The target was a TIGR04076 family protein from a Candidatus Bipolaricaulota bacterium, possibly a single domain of it. The site was a largely hydrophobic stretch of helix flanked by loops bearing acidic residues, and the binder was a nanobody.

Target sequence: MGWKKAQITVLKCMDNRRIQEEHRIGGYSGPCDAFEVGQQFVAGWDVPEGFCAFAYAAIHRDILMIQAGGSLEAVEPEHTAIGCCQDALCPVVFKIERLEENLREGDGHGKTEDHGS

Starting nanobody: EVQLVESGGGLVQPGGSLRLSCAASGFTFDFVFIAWFRQAPGKEREGVSGILSAVGITYYADSVKGRFTISSDNAKNTVYLQMNSLRPEDTAVYYCARNAGRRGGNLKEKHMGYWGKGTLVTVSS

The predicted pose of the binder on its target:
Amino acid sequence: MGWKKAQITVLKCMDNRRIQEEHRIGGYSGPCDAFEVGQQFVAGWDVPEGFCAFAYAAIHRDILMIQAGGSLEAVEPEHTAIGCCQDALCPVVFKIERLEENLREGDGHGKTEDHGS
Amino acid sequence: EVQLVESGGGLVQPGGSLRLSCAASGFTFDFVFIAWFRQAPGKEREGVSGILSAVGITYYADSVKGRFTISSDNAKNTVYLQMNSLRPEDTAVYYCARNAGRRGGNLKEKHMGYWGKGTLVTVSS
């Protein structure tokens, strides 16, 4: 019904080692070290503290859709999305779930003068 | 090569304002995370603010929220930190940094791969 907060859970930190060895300048550097499997964040209007900005940009539309009460036909249970950051060398996979806590207008910094692009 | 050059530091009274600039070169100024860190005497260097350029996602340390504003001018390859309502505890050397690749676009020093030389900000009567 109304907008709710969302929980983001790190499901997998992938290590595309061979691709890194072949194509990454500087060679193999391992999986992403910004996240650990099982780590959780709560998303309101703003990027959660400590959450990678690149990952947030990649999954932000899914976060908004889940906060608004949406579901994906191919994903269960309802009100759940599976998203991925855009770094194909060491991708991180996330589960995004709707919480019961309401998302109030003005709870974040999105209404300030920090309008990016 | 990646270069980051800070400017705009100086002496300012408590309650005053200052705008720092970070001129960047040697990389495409789209979809990179640029951050300001600061180091006060005797303290660890700490994250202050950051911006993911092309999309405008911004980060602020709790101590500066509501007082500092980060922005970018992609045409000039420059990131700005507008510092308002300055306090003596904001006194520090301010460094511009860029993350290494697409990993760790956050305010963690360990995820920064490129650093400027810093610019001194002194907030004193």
């Amino acid at each position: 019904m109304g907008w709710k907060k969302a929980q983001i859970t790190v499901l997998k930190c992938m290590d595309n080692r061979r691709i890194q060895e072949e194509h990454r300048i500087g060679g193999y550097s391992g999986p992403c070290d910004a996240f650990e499997v099982g780590q959780q964040f709560v998303a309101g209007w703003d990027v959660p503290e400590g959450f990678c900005a690149f990952a947030y940009a990649a999954i932000h539309r899914d976060i908004l859709m889940i906060q608004a009460g949406g579901s994906l036909e191919a994903v269960e249970p309802e009100h759940t999305a599976i998203g991925c950051c855009q770094d194909a060398l060491c991708p991180v996979v996330f589960k995004i779930e709707r919480l019961e806590e309401n998302l109030r207008e003005g709870d974040g910094h999105g209404k300030t003068e920090d309008h990016g692009s | 090569e990646v270069q980051l050059v800070e400017s705009g530091g100086g002496l300012v009274q408590p309650g005053g304002s200052l705008r720092l600039s970070c001129a960047a070169s040697g990389f495409t100024f789209d979809f990179v995370f640029i951050a300001w860190f600061r180091q006060a005497p005797g303290k660890e260097r700490e994250g202050v603010s950051g911006i993911l350029s092309a999309v405008g996602i911004t980060y602020y340390a709790d101590s500066v929220k509501g007082r500092f504003t980060i922005s970018s001018d992609n045409a000039k390859n420059t990131v700005y930190l507008q510092m308002n309502s300055l306090r003596p505890e904001d006194t520090a050397v301010y460094y511009c940094a860029r993350n290494a690749g697409r990993r760790g676009g956050n305010l963690k020093e360990k995820h920064m791969g490129y650093w400027g030389k810093g610019t001194l900000v002194t907030v004193s009567s």

Nothing was tested at the bench, so every structure and binding outcome here is a model's prediction.

At the start, the nanobody's Phe31 and Phe33 in CDR1, Leu52 in CDR2, and Asn99 and Arg102 in CDR3 gathered around target Phe54. Its Ile57 and Tyr59 covered target Val47, while its His111 reached the loop carrying target Asp33.

## Mutant 1: T58N/H111I

T58N in CDR2 with H111I in CDR3 was predicted to be harmful, and the starting design remained the incumbent. His111 had hydrogen-bonded to target Asp33 and rested against it and Ala34, whereas Thr58 only grazed target Val47. The mutant could not be placed reliably on the target. Isoleucine cannot make that hydrogen bond, a plausible but unproven cause.

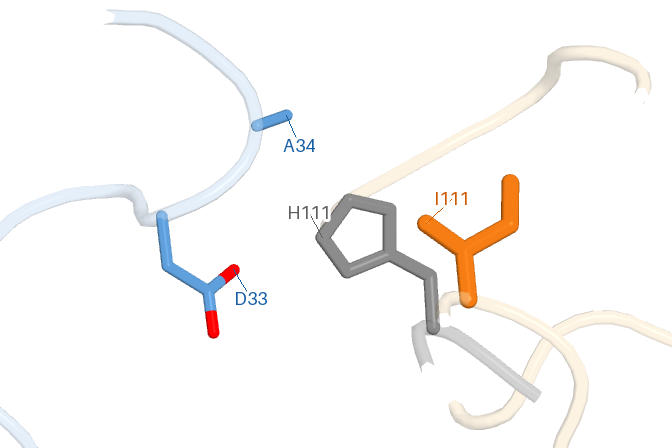
H111I beside target Asp33 and Ala34, with the old side chain gray, the new one orange and target residues blue. Each close-up shows one of several predicted models, with close polar atoms joined by dashes; the text goes by what most predictions agree on, which may be fewer bonds.

## Mutant 2: F33W/G56S

F33W in CDR1 and G56S in CDR2 were predicted to be harmless but no improvement, so neither was kept. Tryptophan lay against target Ala53 and Phe54 just as phenylalanine had, and binder position 56 made no lasting contact either way. The larger ring found no new partner, and binder Arg102 lost its packing against target Asp87.

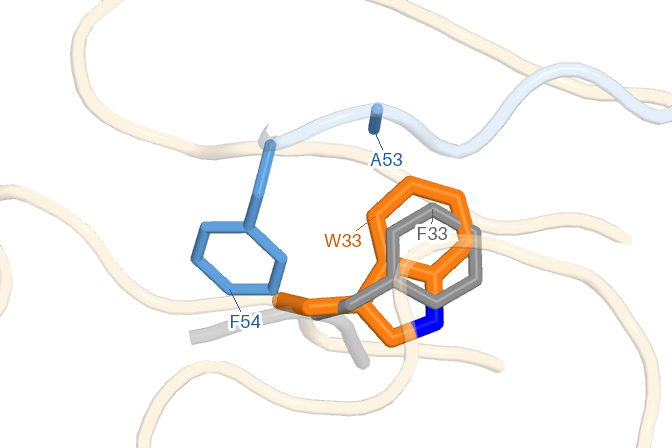
F33W with target Ala53 and Phe54.

## Mutant 3: Y59L/N106T

With Y59L in CDR2 and N106T in CDR3, predicted binding was much stronger, and this mutant became the incumbent. Leu59 kept the tyrosine's contacts with target Val47 and Ala53, but gave up packing against Phe51 and hydrogen bonds to the target backbone. Asn106 had only brushed target Ala34, Gly50 and Phe51, whereas Thr106 settled against target Cys52.

Elsewhere, binder Ile57 traded target Val47 for Ala53, and binder Asp62 gained packing and a backbone hydrogen bond with target Glu49. The nanobody's Phe31 and Asn99 eased off target Phe54. The compact new side chains may have let the nanobody seat better, though their contributions could not be separated.

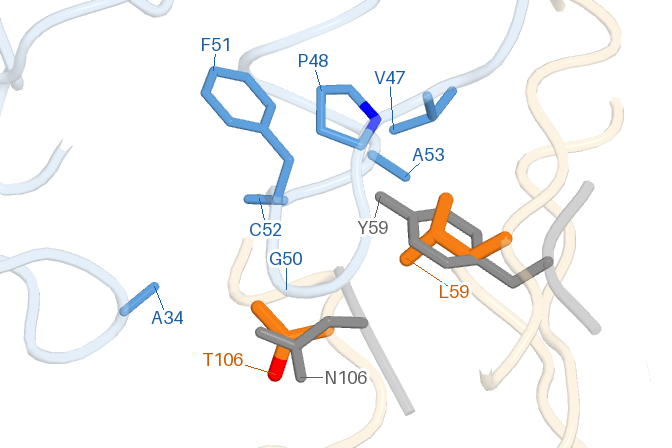
Y59L/N106T among target Ala34, Val47, Phe51, Cys52 and Ala53.

## Mutant 4: F33L/R103S

The mutant adding F33L in CDR1 and R103S in CDR3 was predicted to bind more tightly, and both mutations were carried forward. Leu33 only skimmed target Ala53 and Phe54, where phenylalanine had packed, but binder Asn99 regained its contact with Phe54. Binder position 103 swapped a glancing contact with target Asp87 for one with Asp33. The smaller leucine perhaps made room around Phe54. Removing the arginine, which in the starting design lay near target Arg24, may also have eased charge repulsion.

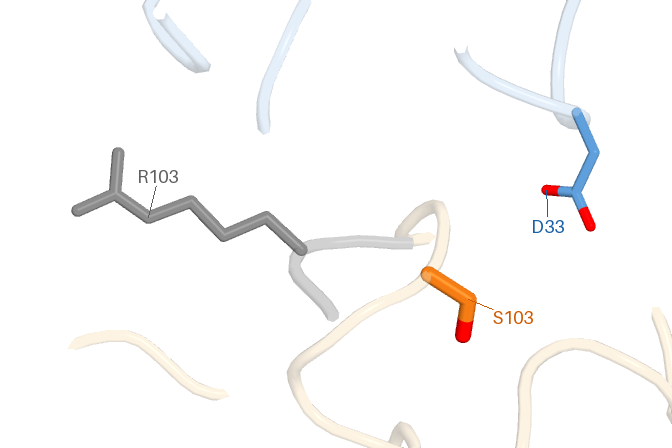
R103S near target Asp33, with the old binder superimposed on the new pose.

## Mutant 5: L52F/T106L

L52F in CDR2 with T106L in CDR3 was predicted to be very damaging, and the incumbent stood. Phe52 kept target Ala53 and Phe54 and added Ala57, while Leu106 spread beyond target Cys52 onto Ala34 and Phe51. Binder His111, however, lost its packing against Ala34. The added bulk may have crowded the interface even as it touched more of the target.

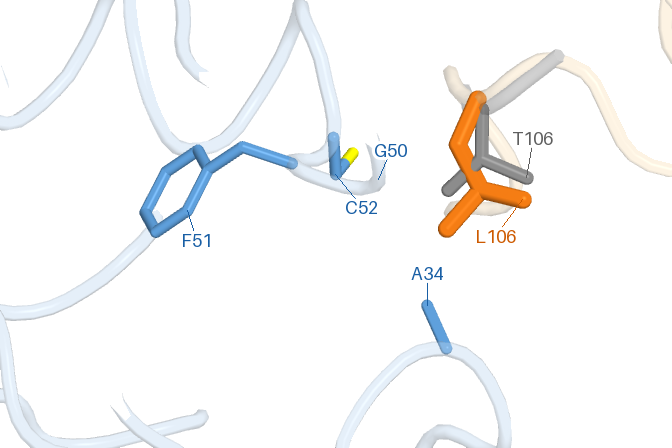
T106L with target Ala34, Gly50, Phe51 and Cys52.

## Mutant 6: V32L/L59Y

V32L in CDR1 and the reversion L59Y in CDR2 made predicted binding much weaker and were dropped. Leu32 lost valine's faint contact with target Phe54. Tyr59 again packed against target Phe51 and hydrogen-bonded to its backbone, but binder Ile57 came off target Ala53. Together with mutant 3, this suggested that leucine's fit mattered more than tyrosine's hydrogen bonding, although neither comparison isolated the position.

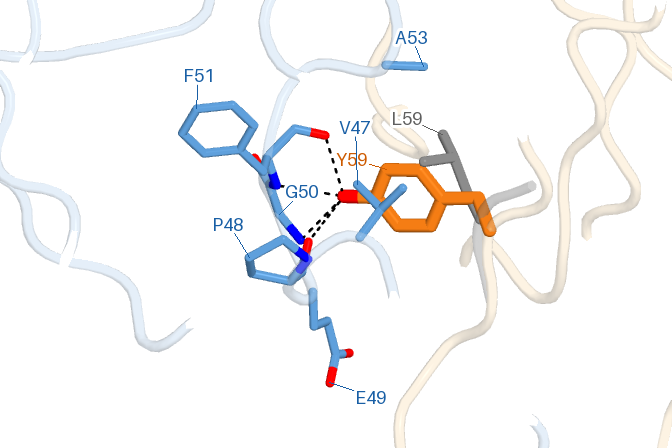
L59Y alongside target Val47 through Phe51 and Ala53.

## Mutant 7: L52T/T106S

Carrying L52T in CDR2 and T106S in CDR3, the nanobody was predicted to bind far more weakly, so the incumbent stayed. Thr52 held target Phe54 but lost Ala53, while Ser106 still met target Cys52. Binder Asn99 also left Phe54. New contacts, from binder Val55 to target Ala57 and from binder Lys108 to the backbone of target Ala34, evidently did not compensate. The smaller, more polar side chains probably covered the hydrophobic patch less well.

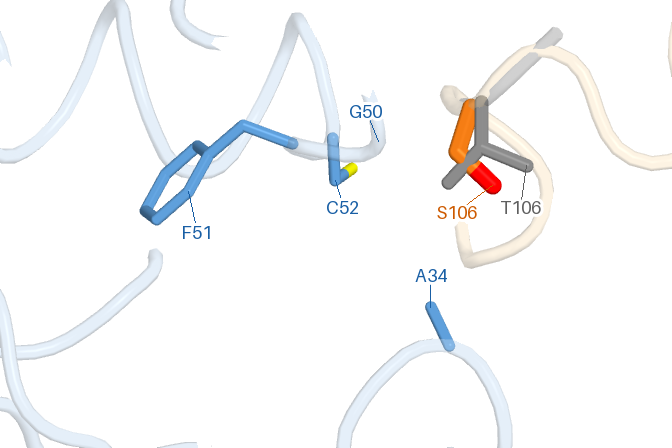
T106S beside target Ala34, Gly50, Phe51 and Cys52.

## Mutant 8: L52I/T106I

L52I in CDR2 and T106I in CDR3 were predicted to be very harmful together and were not retained. Ile52 contacted target Ala53 and Phe54 as leucine had, and Ile106 added target Ala34, Gly50 and Phe51 to Cys52. Binder Ser103 and Gly104 gained hydrogen bonds to target Asp33, while binder Asp62 lost its backbone hydrogen bond to target Glu49. These contacts did not readily explain so large a loss.

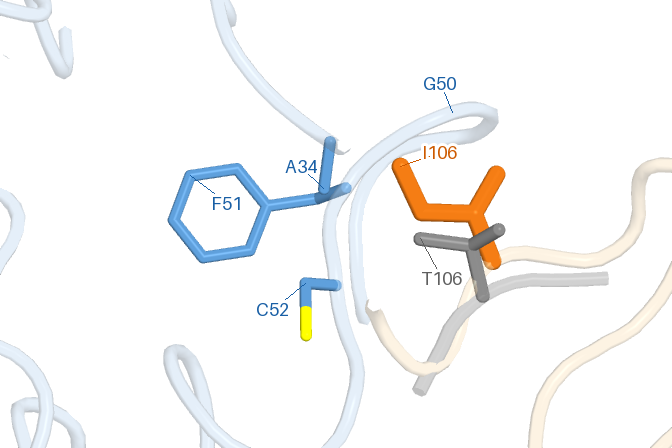
T106I with target Ala34, Gly50, Phe51 and Cys52.

## Mutant 9: L59F/N99Q

After L59F in CDR2 and N99Q in CDR3, predicted binding was much weaker, leaving the incumbent in place. Both positions kept their target partners, Val47 and Ala53 for Phe59, and Phe54 for Gln99. Farther away, binder His111 lost its hydrogen bond to target Asp33, although binder Gly104 gained one. Binder Asp62 stopped packing against target Glu49, and binder Arg102 approached the like-charged target Arg24. The larger side chains may have shifted the whole pose.

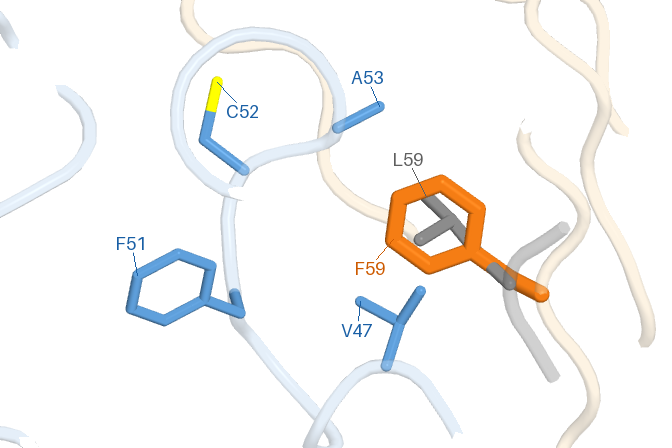
L59F with target Val47, Phe51, Cys52 and Ala53.

## Mutant 10: F31V/L33T

The CDR1 pair F31V/L33T was predicted to be highly damaging and was discarded. Before and after, binder position 31 lightly touched target Phe54, and position 33 lightly touched target Ala53 and Phe54. The contacts thus offered no explanation, though less hydrophobic bulk might have left the loop poorly supported.

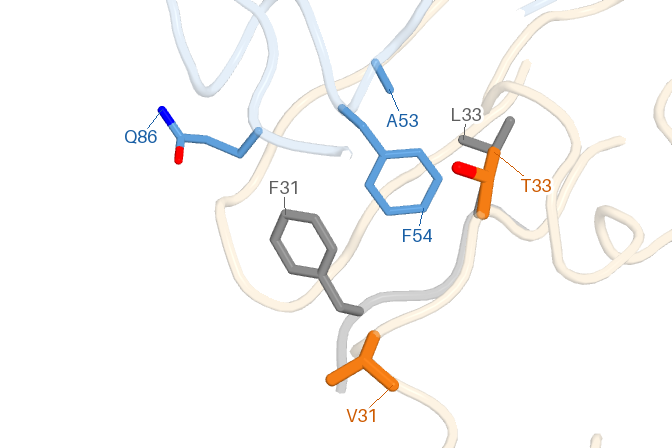
F31V/L33T near target Ala53, Phe54 and Gln86.

## Mutant 11: L33Y/T58S

The mutant with L33Y in CDR1 and T58S in CDR2 was predicted to bind much more weakly, and the incumbent held. Tyr33 packed against target Ala53 and Phe54, which leucine had only skimmed, while Ser58 grazed target Val47 like the threonine before it. Size alone seemed an unlikely cause, since tryptophan had been tolerated at binder position 33 in an earlier background. Burying the tyrosine hydroxyl may have been costly, or T58S may have contributed.

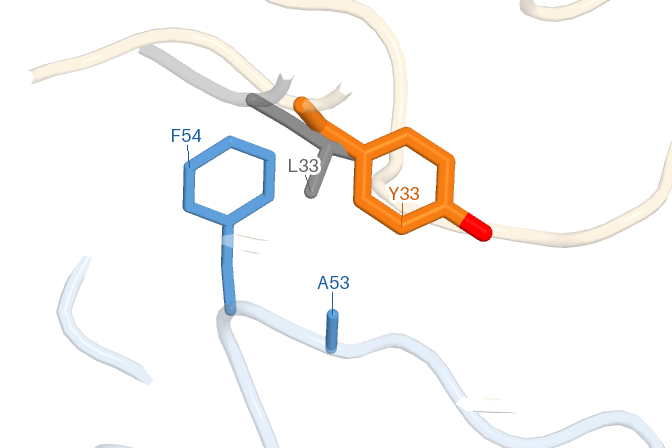
L33Y with target Ala53 and Phe54.

## Mutant 12: V32L/T106A

V32L in CDR1 with T106A in CDR3 was predicted to be harmful and was set aside. Leu32 again made no stable target contact, and Ala106 merely brushed target Gly50, Phe51 and Cys52. Binder Asn99 and His111 lost their packing against target Phe54 and Asp33, respectively, while binder Lys108 and Lys110 picked up target Ala34 and Asp33. Alanine was probably too small to replace threonine against Cys52.

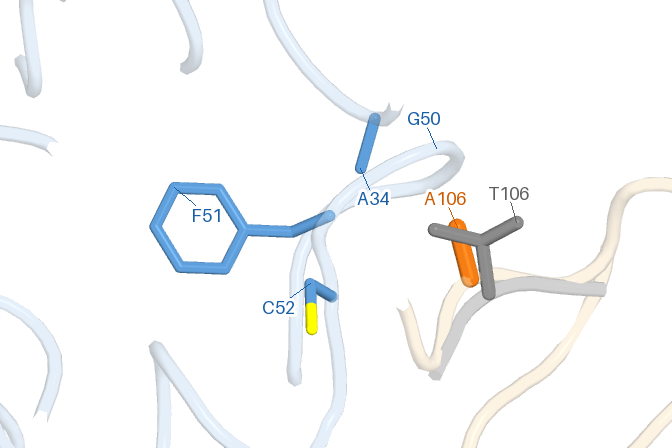
T106A beside target Ala34, Gly50, Phe51 and Cys52.

## Mutant 13: G105R/T106E

The adjacent CDR3 mutations G105R/T106E were predicted to be severely damaging, and the incumbent was unchanged. Gly105 had made a main-chain hydrogen bond with the backbone of target Ala53, and Thr106 had rested on target Cys52. No reliable pose emerged for the mutant. Such a close backbone approach presumably left little room for long, charged side chains.

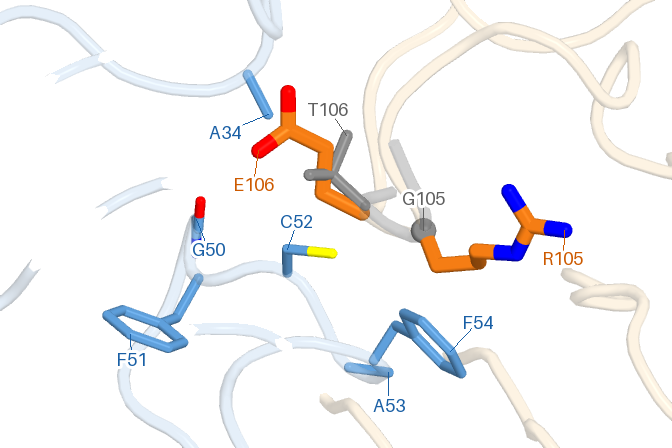
G105R/T106E with target Ala34 and Gly50 through Phe54.

## Mutant 14: F31Y/A54S

F31Y in CDR1 with A54S in CDR2 was predicted to be advantageous, giving a new incumbent. Where phenylalanine had only grazed target Phe54, Tyr31 packed against it and hydrogen-bonded to target Gln86. Binder position 54 made no persistent contact as alanine or serine. Tyrosine, offering a ring to the hydrophobic patch and a hydroxyl to its polar rim, seemed the likelier contributor, but it was not tested alone.

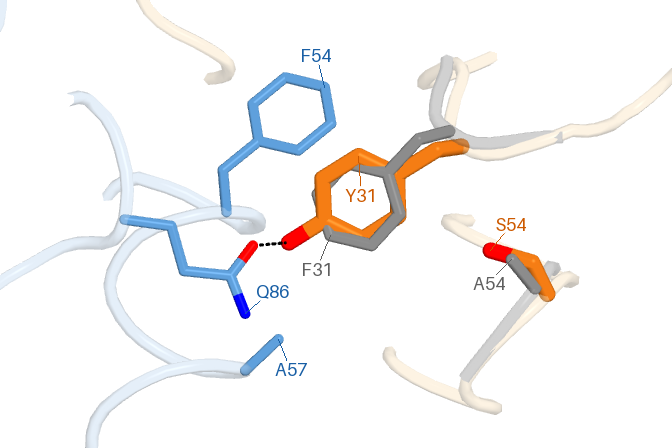
F31Y/A54S near target Phe54, Ala57 and Gln86.

## Mutant 15: L52K/N99Y

With L52K in CDR2 and N99Y in CDR3, predicted binding was far weaker, and neither mutation was kept. Leu52 had covered target Ala53 and Phe54, with binder Asn99 also against Phe54. The mutant's placement was too uncertain to assign contacts. A charge on that nonpolar surface, a bulky ring beside it, or both could have been responsible.

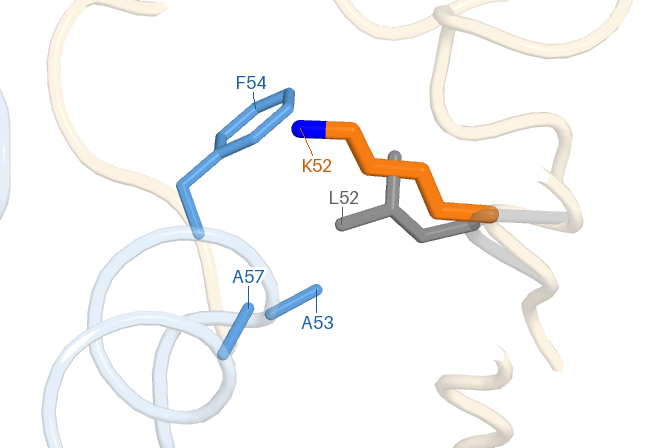
L52K superimposed on the earlier design's pose, with target Ala53, Phe54 and Ala57.

## The final design

The best design was mutant 14, carrying F31Y/F33L/A54S/Y59L/R103S/N106T. It was predicted to bind much more tightly than the start, through a confidently modelled interface.

Final nanobody: EVQLVESGGGLVQPGGSLRLSCAASGFTFDYVLIAWFRQAPGKEREGVSGILSSVGITLYADSVKGRFTISSDNAKNTVYLQMNSLRPEDTAVYYCARNAGRSGGTLKEKHMGYWGKGTLVTVSS

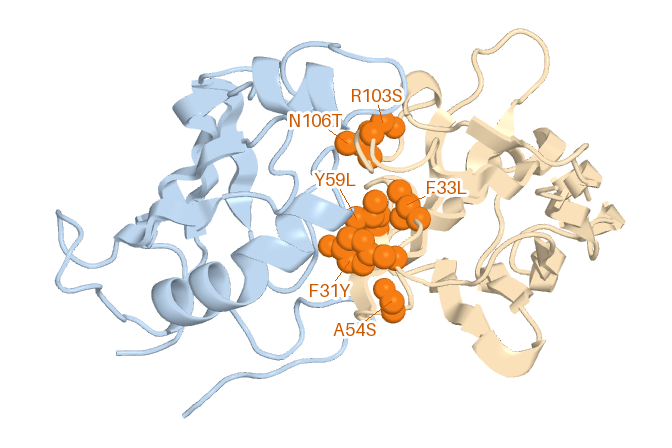
The whole final complex, with the target pale blue, the binder pale orange and side chains that differ from the start as orange spheres.

The predictions favored a snug hydrophobic cover for the target helix around Ala53 and Phe54. On the binder, that meant leucine at 52, isoleucine at 57 and leucine at 59, the last also reaching target Val47. Binder Asn99 and a lightly touching Leu33 flanked target Phe54, and Tyr31 bridged it to target Gln86. In CDR3, the predictions favored glycine at 105 for the backbone hydrogen bond, threonine at 106 against target Cys52, and histidine at 111 for target Asp33. At the edges, binder Tyr60, Asp62 and Lys110 met target His109, Glu49 and Asp33, respectively.

Because mutations always came in pairs, these preferences remained inferences. The predictions argued against aromatic rings at binder position 59, hydroxyl-bearing residues at 33, replacing Leu52 or Thr106, and introducing charge at 52, 105 or 106. Throughout, they appeared to favor side chains that fitted the site over those that simply touched more of it.